Shaping a helical minibinder against a Leptospira DUF1266 protein

A phenylalanine sits in a tryptophan-rich loop of our target, a DUF1266 domain-containing protein from Leptospira. Around it lies a site that mixes aromatic and aliphatic side chains with many acidic ones, and an 80-residue minibinder lays two helices across this surface. Every structure and binding effect described here is predicted by computation, and none is measured in a laboratory.

Target sequence: MLILNNKFNLTRFITNLFKRKEPNHLSNFSKWIKVCDEILSSIYPPLSSSFEITEDELERDSKLDFSTFKNWQLVCEEILDTEHSHIYYQKCYNELLIRGKSEDEIFKMRKFAWLTAGWLNYEQMFWEWIELDEKDIKMAIEFQYSSSIINLNKRNELLDFLELHK

Starting binder: MSIDYSGFTAKELARLIRLVKRLIRSVRAQIDIAEELVEITGSEEFEEILEELKEIYDELKDELYRLLIQRIRDRRNGKN

The predicted pose of the binder on its target:
Amino acid sequence: MLILNNKFNLTRFITNLFKRKEPNHLSNFSKWIKVCDEILSSIYPPLSSSFEITEDELERDSKLDFSTFKNWQLVCEEILDTEHSHIYYQKCYNELLIRGKSEDEIFKMRKFAWLTAGWLNYEQMFWEWIELDEKDIKMAIEFQYSSSIINLNKRNELLDFLELHK
Amino acid sequence: MSIDYSGFTAKELARLIRLVKRLIRSVRAQIDIAEELVEITGSEEFEEILEELKEIYDELKDELYRLLIQRIRDRRNGKN
């Protein structure tokens, strides 16, 4: 009885169940890449040709100020657990265009974000995310490096891309 | 044995994604427990439990991926 109690610490056991301090060893990054390719091939931005903004949606959305959103925050909105209207996502995309990003640049930024922040959300943490930005992308890159998914040269390349599009 | 998620609203898909993520967290915690139990006991029964949990984990991950893909398709089409 005493040996079992000393070997099994209930408080530490419960704490470890809820603590995230190591990479998810059950994750498969190659499979995640394929999922991201499928996600990206299906969408973006939502088409507006069959969907006009209703007067109610226009009134609500007219008060949204995306000028204060960071570039990577705008890119990551589609990755979050929070579901917004298709108009919201269209405005995120349009804001990036207004800032001078080309559609090709936005696609590359989206792919990058799904492979990093999306991986963090849907392969590593599984908690409910209400905000993701460049800090979370950086954390994902460092986690991939520490997990030997990427090497040092690739890590530095990804951090340069992250900085380029800030 | 795939569920067809095309019949769900955006609100239902968002809730399903959150619930499947919670299931995955729970199964992963059970896998962590089972791994420790196998390490401590060497029990073949706990090894069998561990392998069943890993199968469930993989199935839930596949459902999550299908949910994520459907959510993106619905956003393209403007579905609520």

The phenylalanine is target F126, surrounded by binder K21, I24 and R25 from helix 1 and K61 and L64 from helix 2. Helix 2 continues along the target helix that carries W32, V35, E38 and I39. Each step mutates the template, meaning the best design so far, and is compared with it.

The first step is L68F, and the modelled interaction gets far weaker. In the template, this helix 2 leucine rests against target W32 and Y122. Phenylalanine might seem a natural partner for those rings, but the variant cannot be placed on the target with confidence. A larger, stiffer side chain probably does not fit the space.

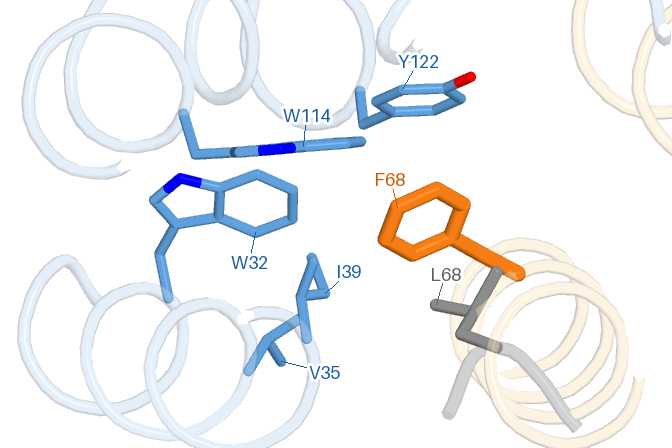
L68F beside target W32 and Y122, with the old side chain in gray, the new one in orange and target residues in blue. Only one of the repeated predictions is pictured each time, with dashes for its possible hydrogen bonds; the text counts only contacts that most of the models share.

Next comes R76Y, which ranks higher. Near the end of helix 2, the arginine lies against target S42 and I43. The binder shifts, and the tyrosine meets target I43, Y44 and Y89 while forming a hydrogen bond with E78. Its ring and hydroxyl plausibly suit a patch that is both aromatic and acidic. The shift also ends a close approach between the positive charges of binder R28 and target R20. R76Y enters the template.

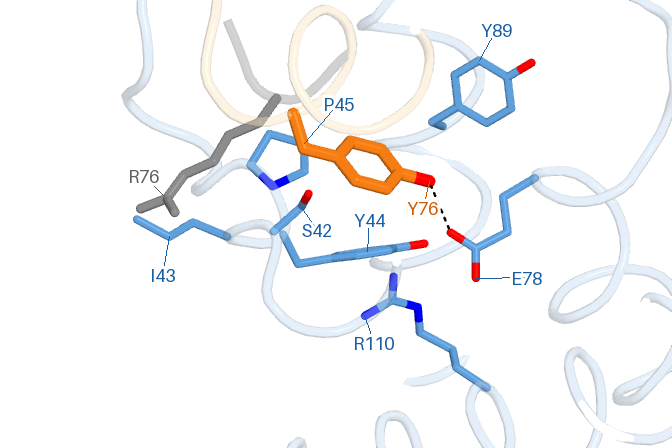
R76Y among target S42, I43, Y44, E78 and Y89.

With I69K, the ranking stays about level. The helix 2 isoleucine touches target E38, whereas lysine forms a salt bridge with it and also reaches I39. Elsewhere, contacts appear with target N24, H25 and L26, while binder A10, L64 and Y65 each give up some packing. Gains and losses may cancel, and the template keeps I69.

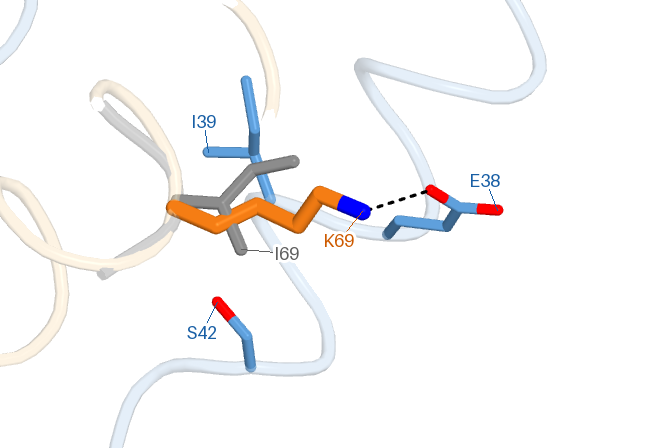
I69K next to target E38, I39 and S42.

The combination R22K+I72Q+D74N is predicted to be helpful. Binder I72, on helix 2, lies against target I39 and W114. Glutamine keeps the I39 contact and adds a hydrogen bond to target E78, so an amide may suit this partly polar spot. The other mutations are peripheral: binder position 22 loses a faint touch on target E128, and N74 grazes target F51. The binder also shifts, so that on helix 1, K11 pairs with target E57, A14 meets E83, and R18 bonds to the backbone of D81. No single mutation can take the credit, and all three join the template.

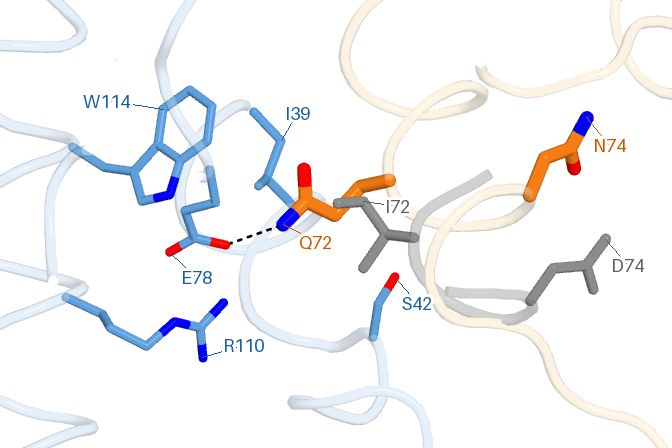
I72Q+D74N, shown with target I39, S42, E78, R110 and W114.

After K11Y+R28W+K61T, the modelled interaction is about as strong as before. Binder Y11 replaces the salt bridge to target E57 with a hydrogen bond and reaches H84 and S85. Binder W28 stays on target F126 and meets N24, but lacks the arginine's bond to the Q124 backbone. The short T61 loses both the salt bridge to target E123 and the contact with F126. New packing may offset the lost charge pairs. The template is unchanged.

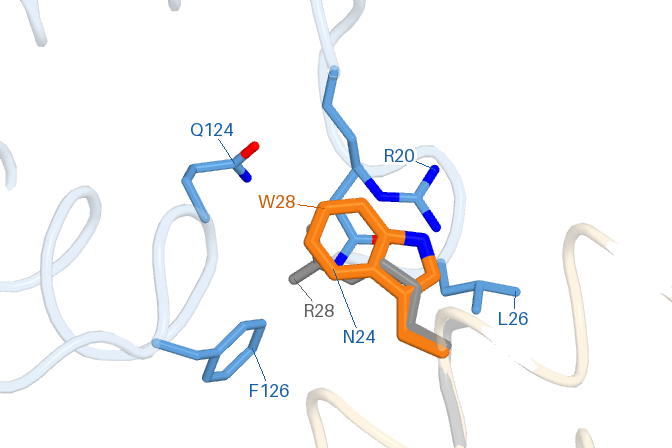
R28W near target N24, Q124 and F126, with the old binder laid onto the new pose.

A10S is predicted to be harmless, with no clear gain. This helix 1 alanine touches target E83, and serine turns that contact into a hydrogen bond. Binder N80 also bonds to E83. Such bonds compete with water, which may explain why they add little, and the alanine stays.

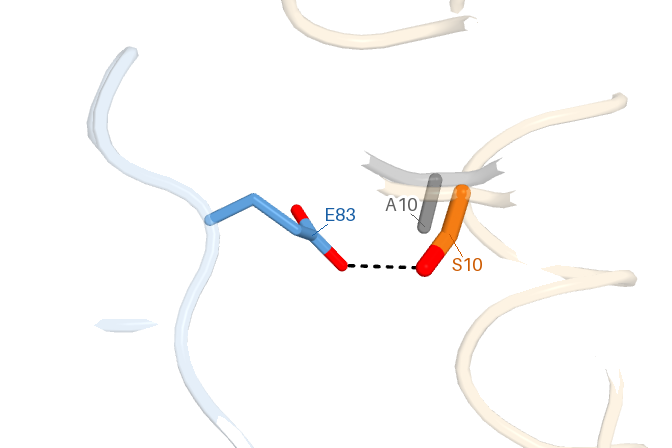
A10S beside target E83.

The step L64P+Y65F+R75K ranks lower. All three positions lie on helix 2. Proline only grazes target Y122 and F126, where leucine sits against both, and proline also tends to disrupt helices. Binder F65 keeps the tyrosine's packing on target K31, W32 and V35, but has no hydroxyl to bond with E123. Binder K75 retains a salt bridge to target E83 while losing the arginine's bond to the E78 backbone. Any of these losses could contribute, and the mutations are set aside.

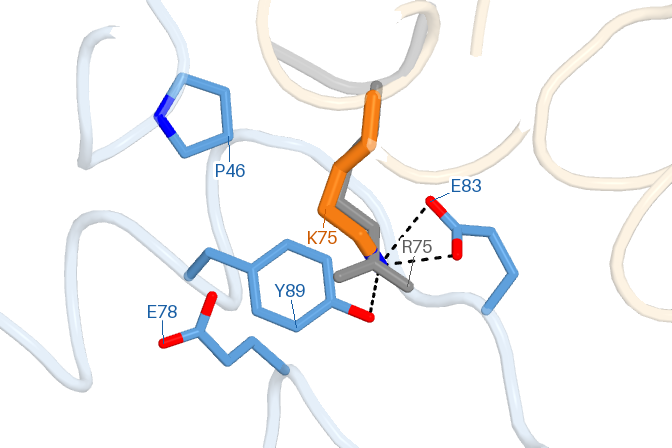
R75K with target P46, E78, E83 and Y89.

L68K makes the modelled interaction much weaker, leaving no reliable arrangement of the complex. Lysine would bring a charge to the place where leucine meets target W32 and Y122, and shielding a charge from water is costly. Together with L68F, this suggests that the position needs both a nonpolar side chain and a particular shape. The template keeps L68.

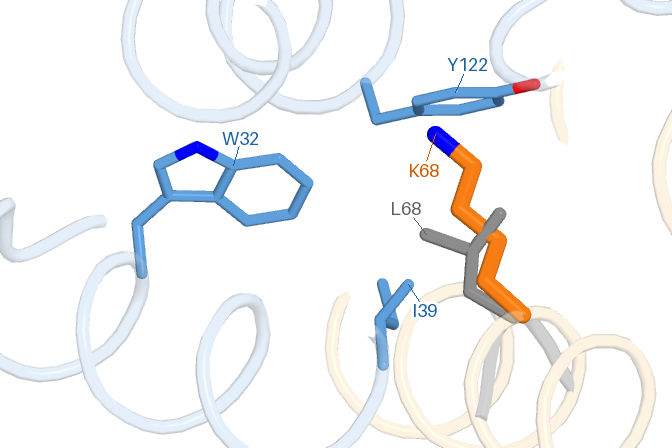
L68K near target W32, I39 and Y122, with the variant laid onto the template's pose.

For K11V+E52N+K79R, the predicted effect is neutral. Valine at binder position 11 still touches target E83 but cannot form the salt bridge to E57. Positions 52 and 79 have no lasting contact with the target before or after. As in the step containing K11Y, that salt bridge looks dispensable. None of these mutations is kept.

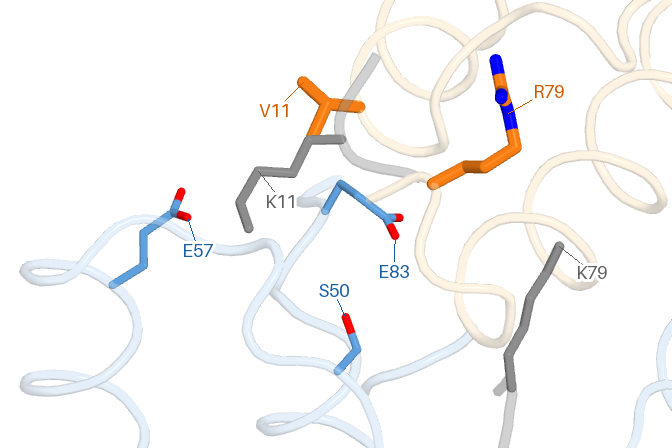
K11V+K79R, shown with target S50, E57 and E83.

I49L ranks alongside the template and is not adopted. Neither side chain at this helix 2 position engages the target steadily, so exchanging one for its isomer gives the interface little to respond to.

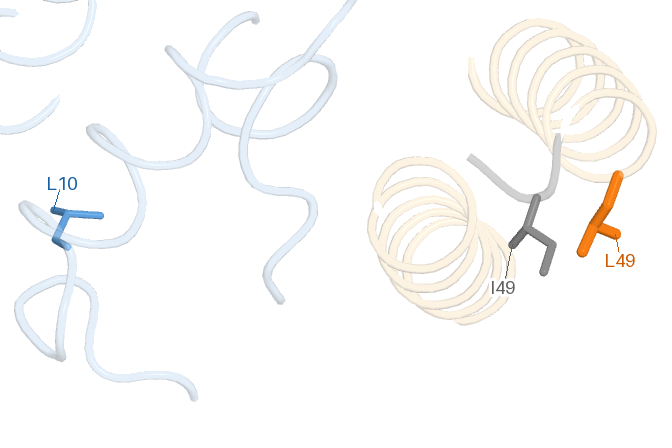
I49L with target L10.

R28N leaves the modelled interaction essentially unchanged. The helix 1 arginine bonds to the backbone of target Q124 and leans on F126, while the shorter asparagine only brushes F126. The arginine's contacts apparently add little, perhaps because other binder residues still surround that ring. R28 remains in the template.

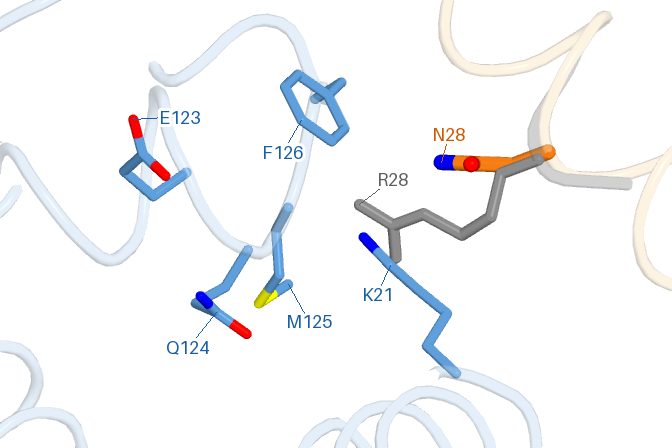
R28N near target E123, Q124, M125 and F126.

The mutation R75H is predicted to be harmful. From helix 2, arginine forms a salt bridge with target E83, bonds to the E78 backbone and lies along Y89. Histidine still touches these residues and forms a hydrogen bond with E83, but the salt bridge and backbone bond disappear, and the binder shifts. Since this mutation comes alone, it points to the value of arginine's reach and charge in an acidic corner. The template retains R75.

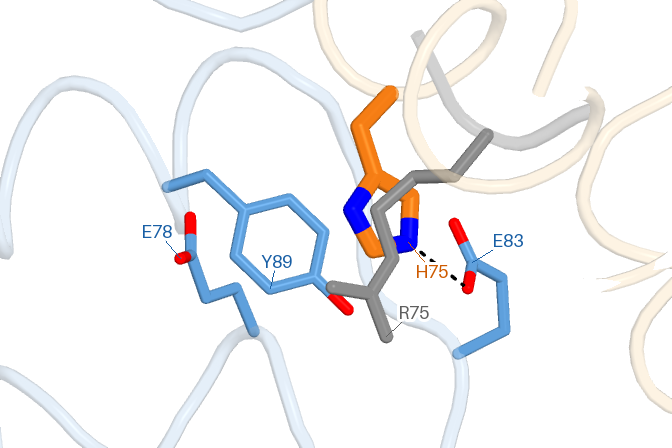
R75H among target E78, E83 and Y89.

D58Y+L64K+R75Q ranks far lower. The variant has no dependable placement, so only the old contacts can guide an explanation. Binder D58 has no steady partner on the target, but L64K puts a charge where leucine meets target Y122 and F126, and R75Q removes the charge that pairs with target E83. The latter two mutations are the likelier causes, although their effects cannot be separated. The template stands.

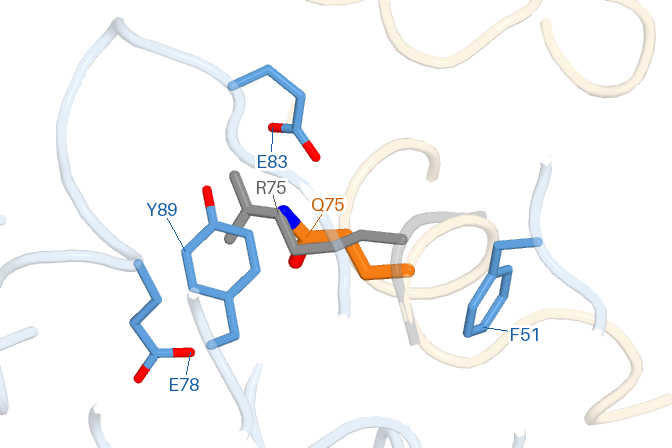
R75Q near target E78, E83 and Y89, with the variant laid onto the template's pose.

L23V is harmless in the prediction, but brings no benefit and is not kept. Neither leucine nor the smaller valine makes a sustained target contact from this helix 1 position.

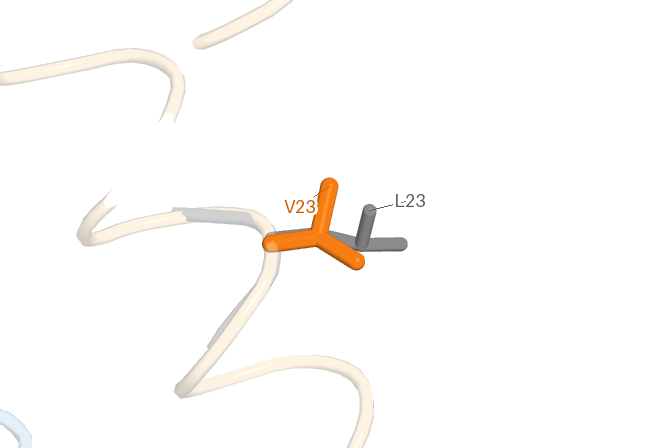
L23V with the old binder laid onto the new pose and no target residue close enough to draw.

With Y76W, the modelled interaction holds about steady. In the current template, tyrosine lies among target S42, I43, Y44, P46 and Y89 and bonds to E78. As the binder shifts, tryptophan covers much the same patch, trading target P46 for P45 and bonding to the I43 backbone instead. Either aromatic hydrogen bond donor seems to serve, and Y76 stays.

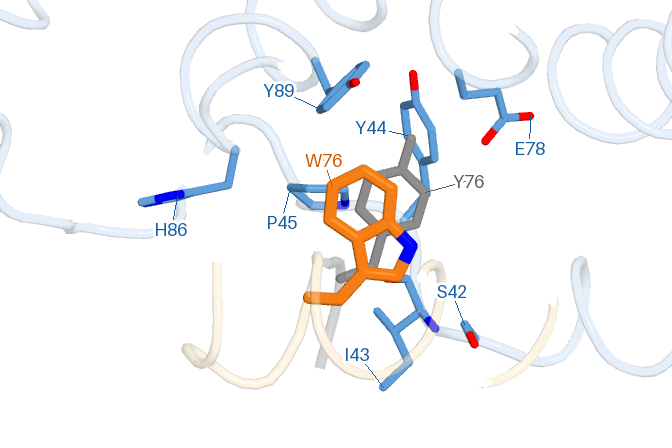
Y76W among target S42, I43, Y44, P45, E78 and Y89.

S26R makes no appreciable difference to the ranking. Although the site is rich in acidic residues, arginine at this helix 1 position finds no steady target partner, just as serine finds none. The template keeps the serine.

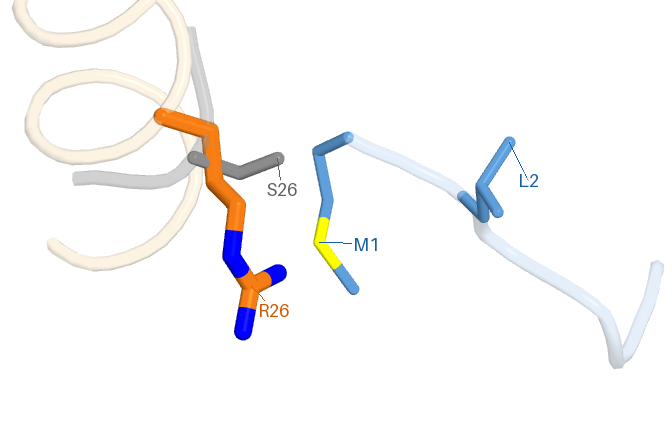
S26R with target M1 and L2.

The combination E52R+D62E+Q72S is predicted to be harmless. On helix 2, position 52 remains without a target partner, and E62 preserves the aspartate's salt bridge to target K31. Binder S72 still touches target I39, and replaces the glutamine's bond to E78 with bonds to S42 and the I39 backbone. A polar residue here seems to have a choice of partners. With no gain, the template is retained.

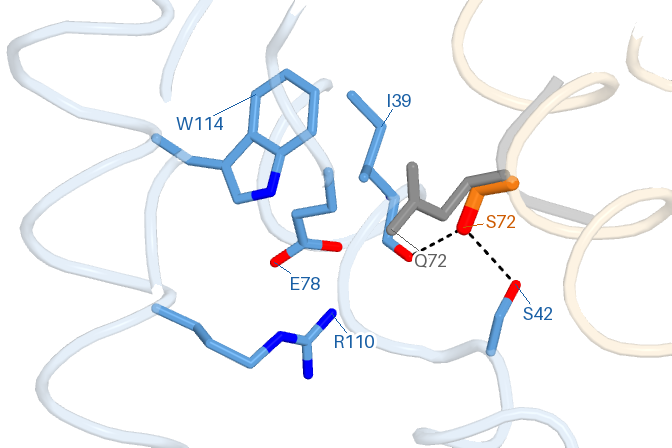
Q72S near target I39, S42 and E78.

The best design overall carries R22K+I72Q+D74N+R76Y. It ranks far higher than the starting binder, and its interface is predicted with confidence.

Final binder: MSIDYSGFTAKELARLIRLVKKLIRSVRAQIDIAEELVEITGSEEFEEILEELKEIYDELKDELYRLLIQRQRNRYNGKN

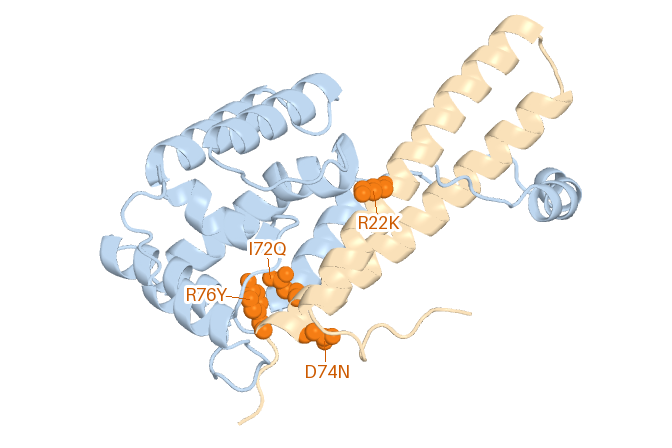
The final complex, with the target in pale blue, the binder in pale orange and the side chains of R22K+I72Q+D74N+R76Y as orange spheres.

Against this target, the predictions favor a closely fitted nonpolar center on helix 2. Binder position 68 prefers leucine against target W32 and Y122, and both phenylalanine and lysine are predicted to be very harmful there. Binder L64, on target Y122 and F126, and binder Y65, bonded to target E123, are sensible to keep, though the evidence for them comes only from combined mutations.

Farther along that helix, the predictions favor arginine at position 75, spanning target E83 and the E78 backbone, and tyrosine or tryptophan at 76, against target I43, Y44 and Y89. Glutamine or serine appears to suit position 72, although neither is tested alone. Binder K21, I24 and R25 around target F126, and R71 at target Y122, hold their places in the final model but are never mutated, so their importance is unknown. Binder positions 10, 11, 28, 61 and 69 tolerate the substitutions tried, as do 23, 26, 49 and 52 away from the interface. The changes to avoid are extra bulk or charge at position 68, a shorter uncharged side chain at 75 and, less certainly, proline or lysine at 64.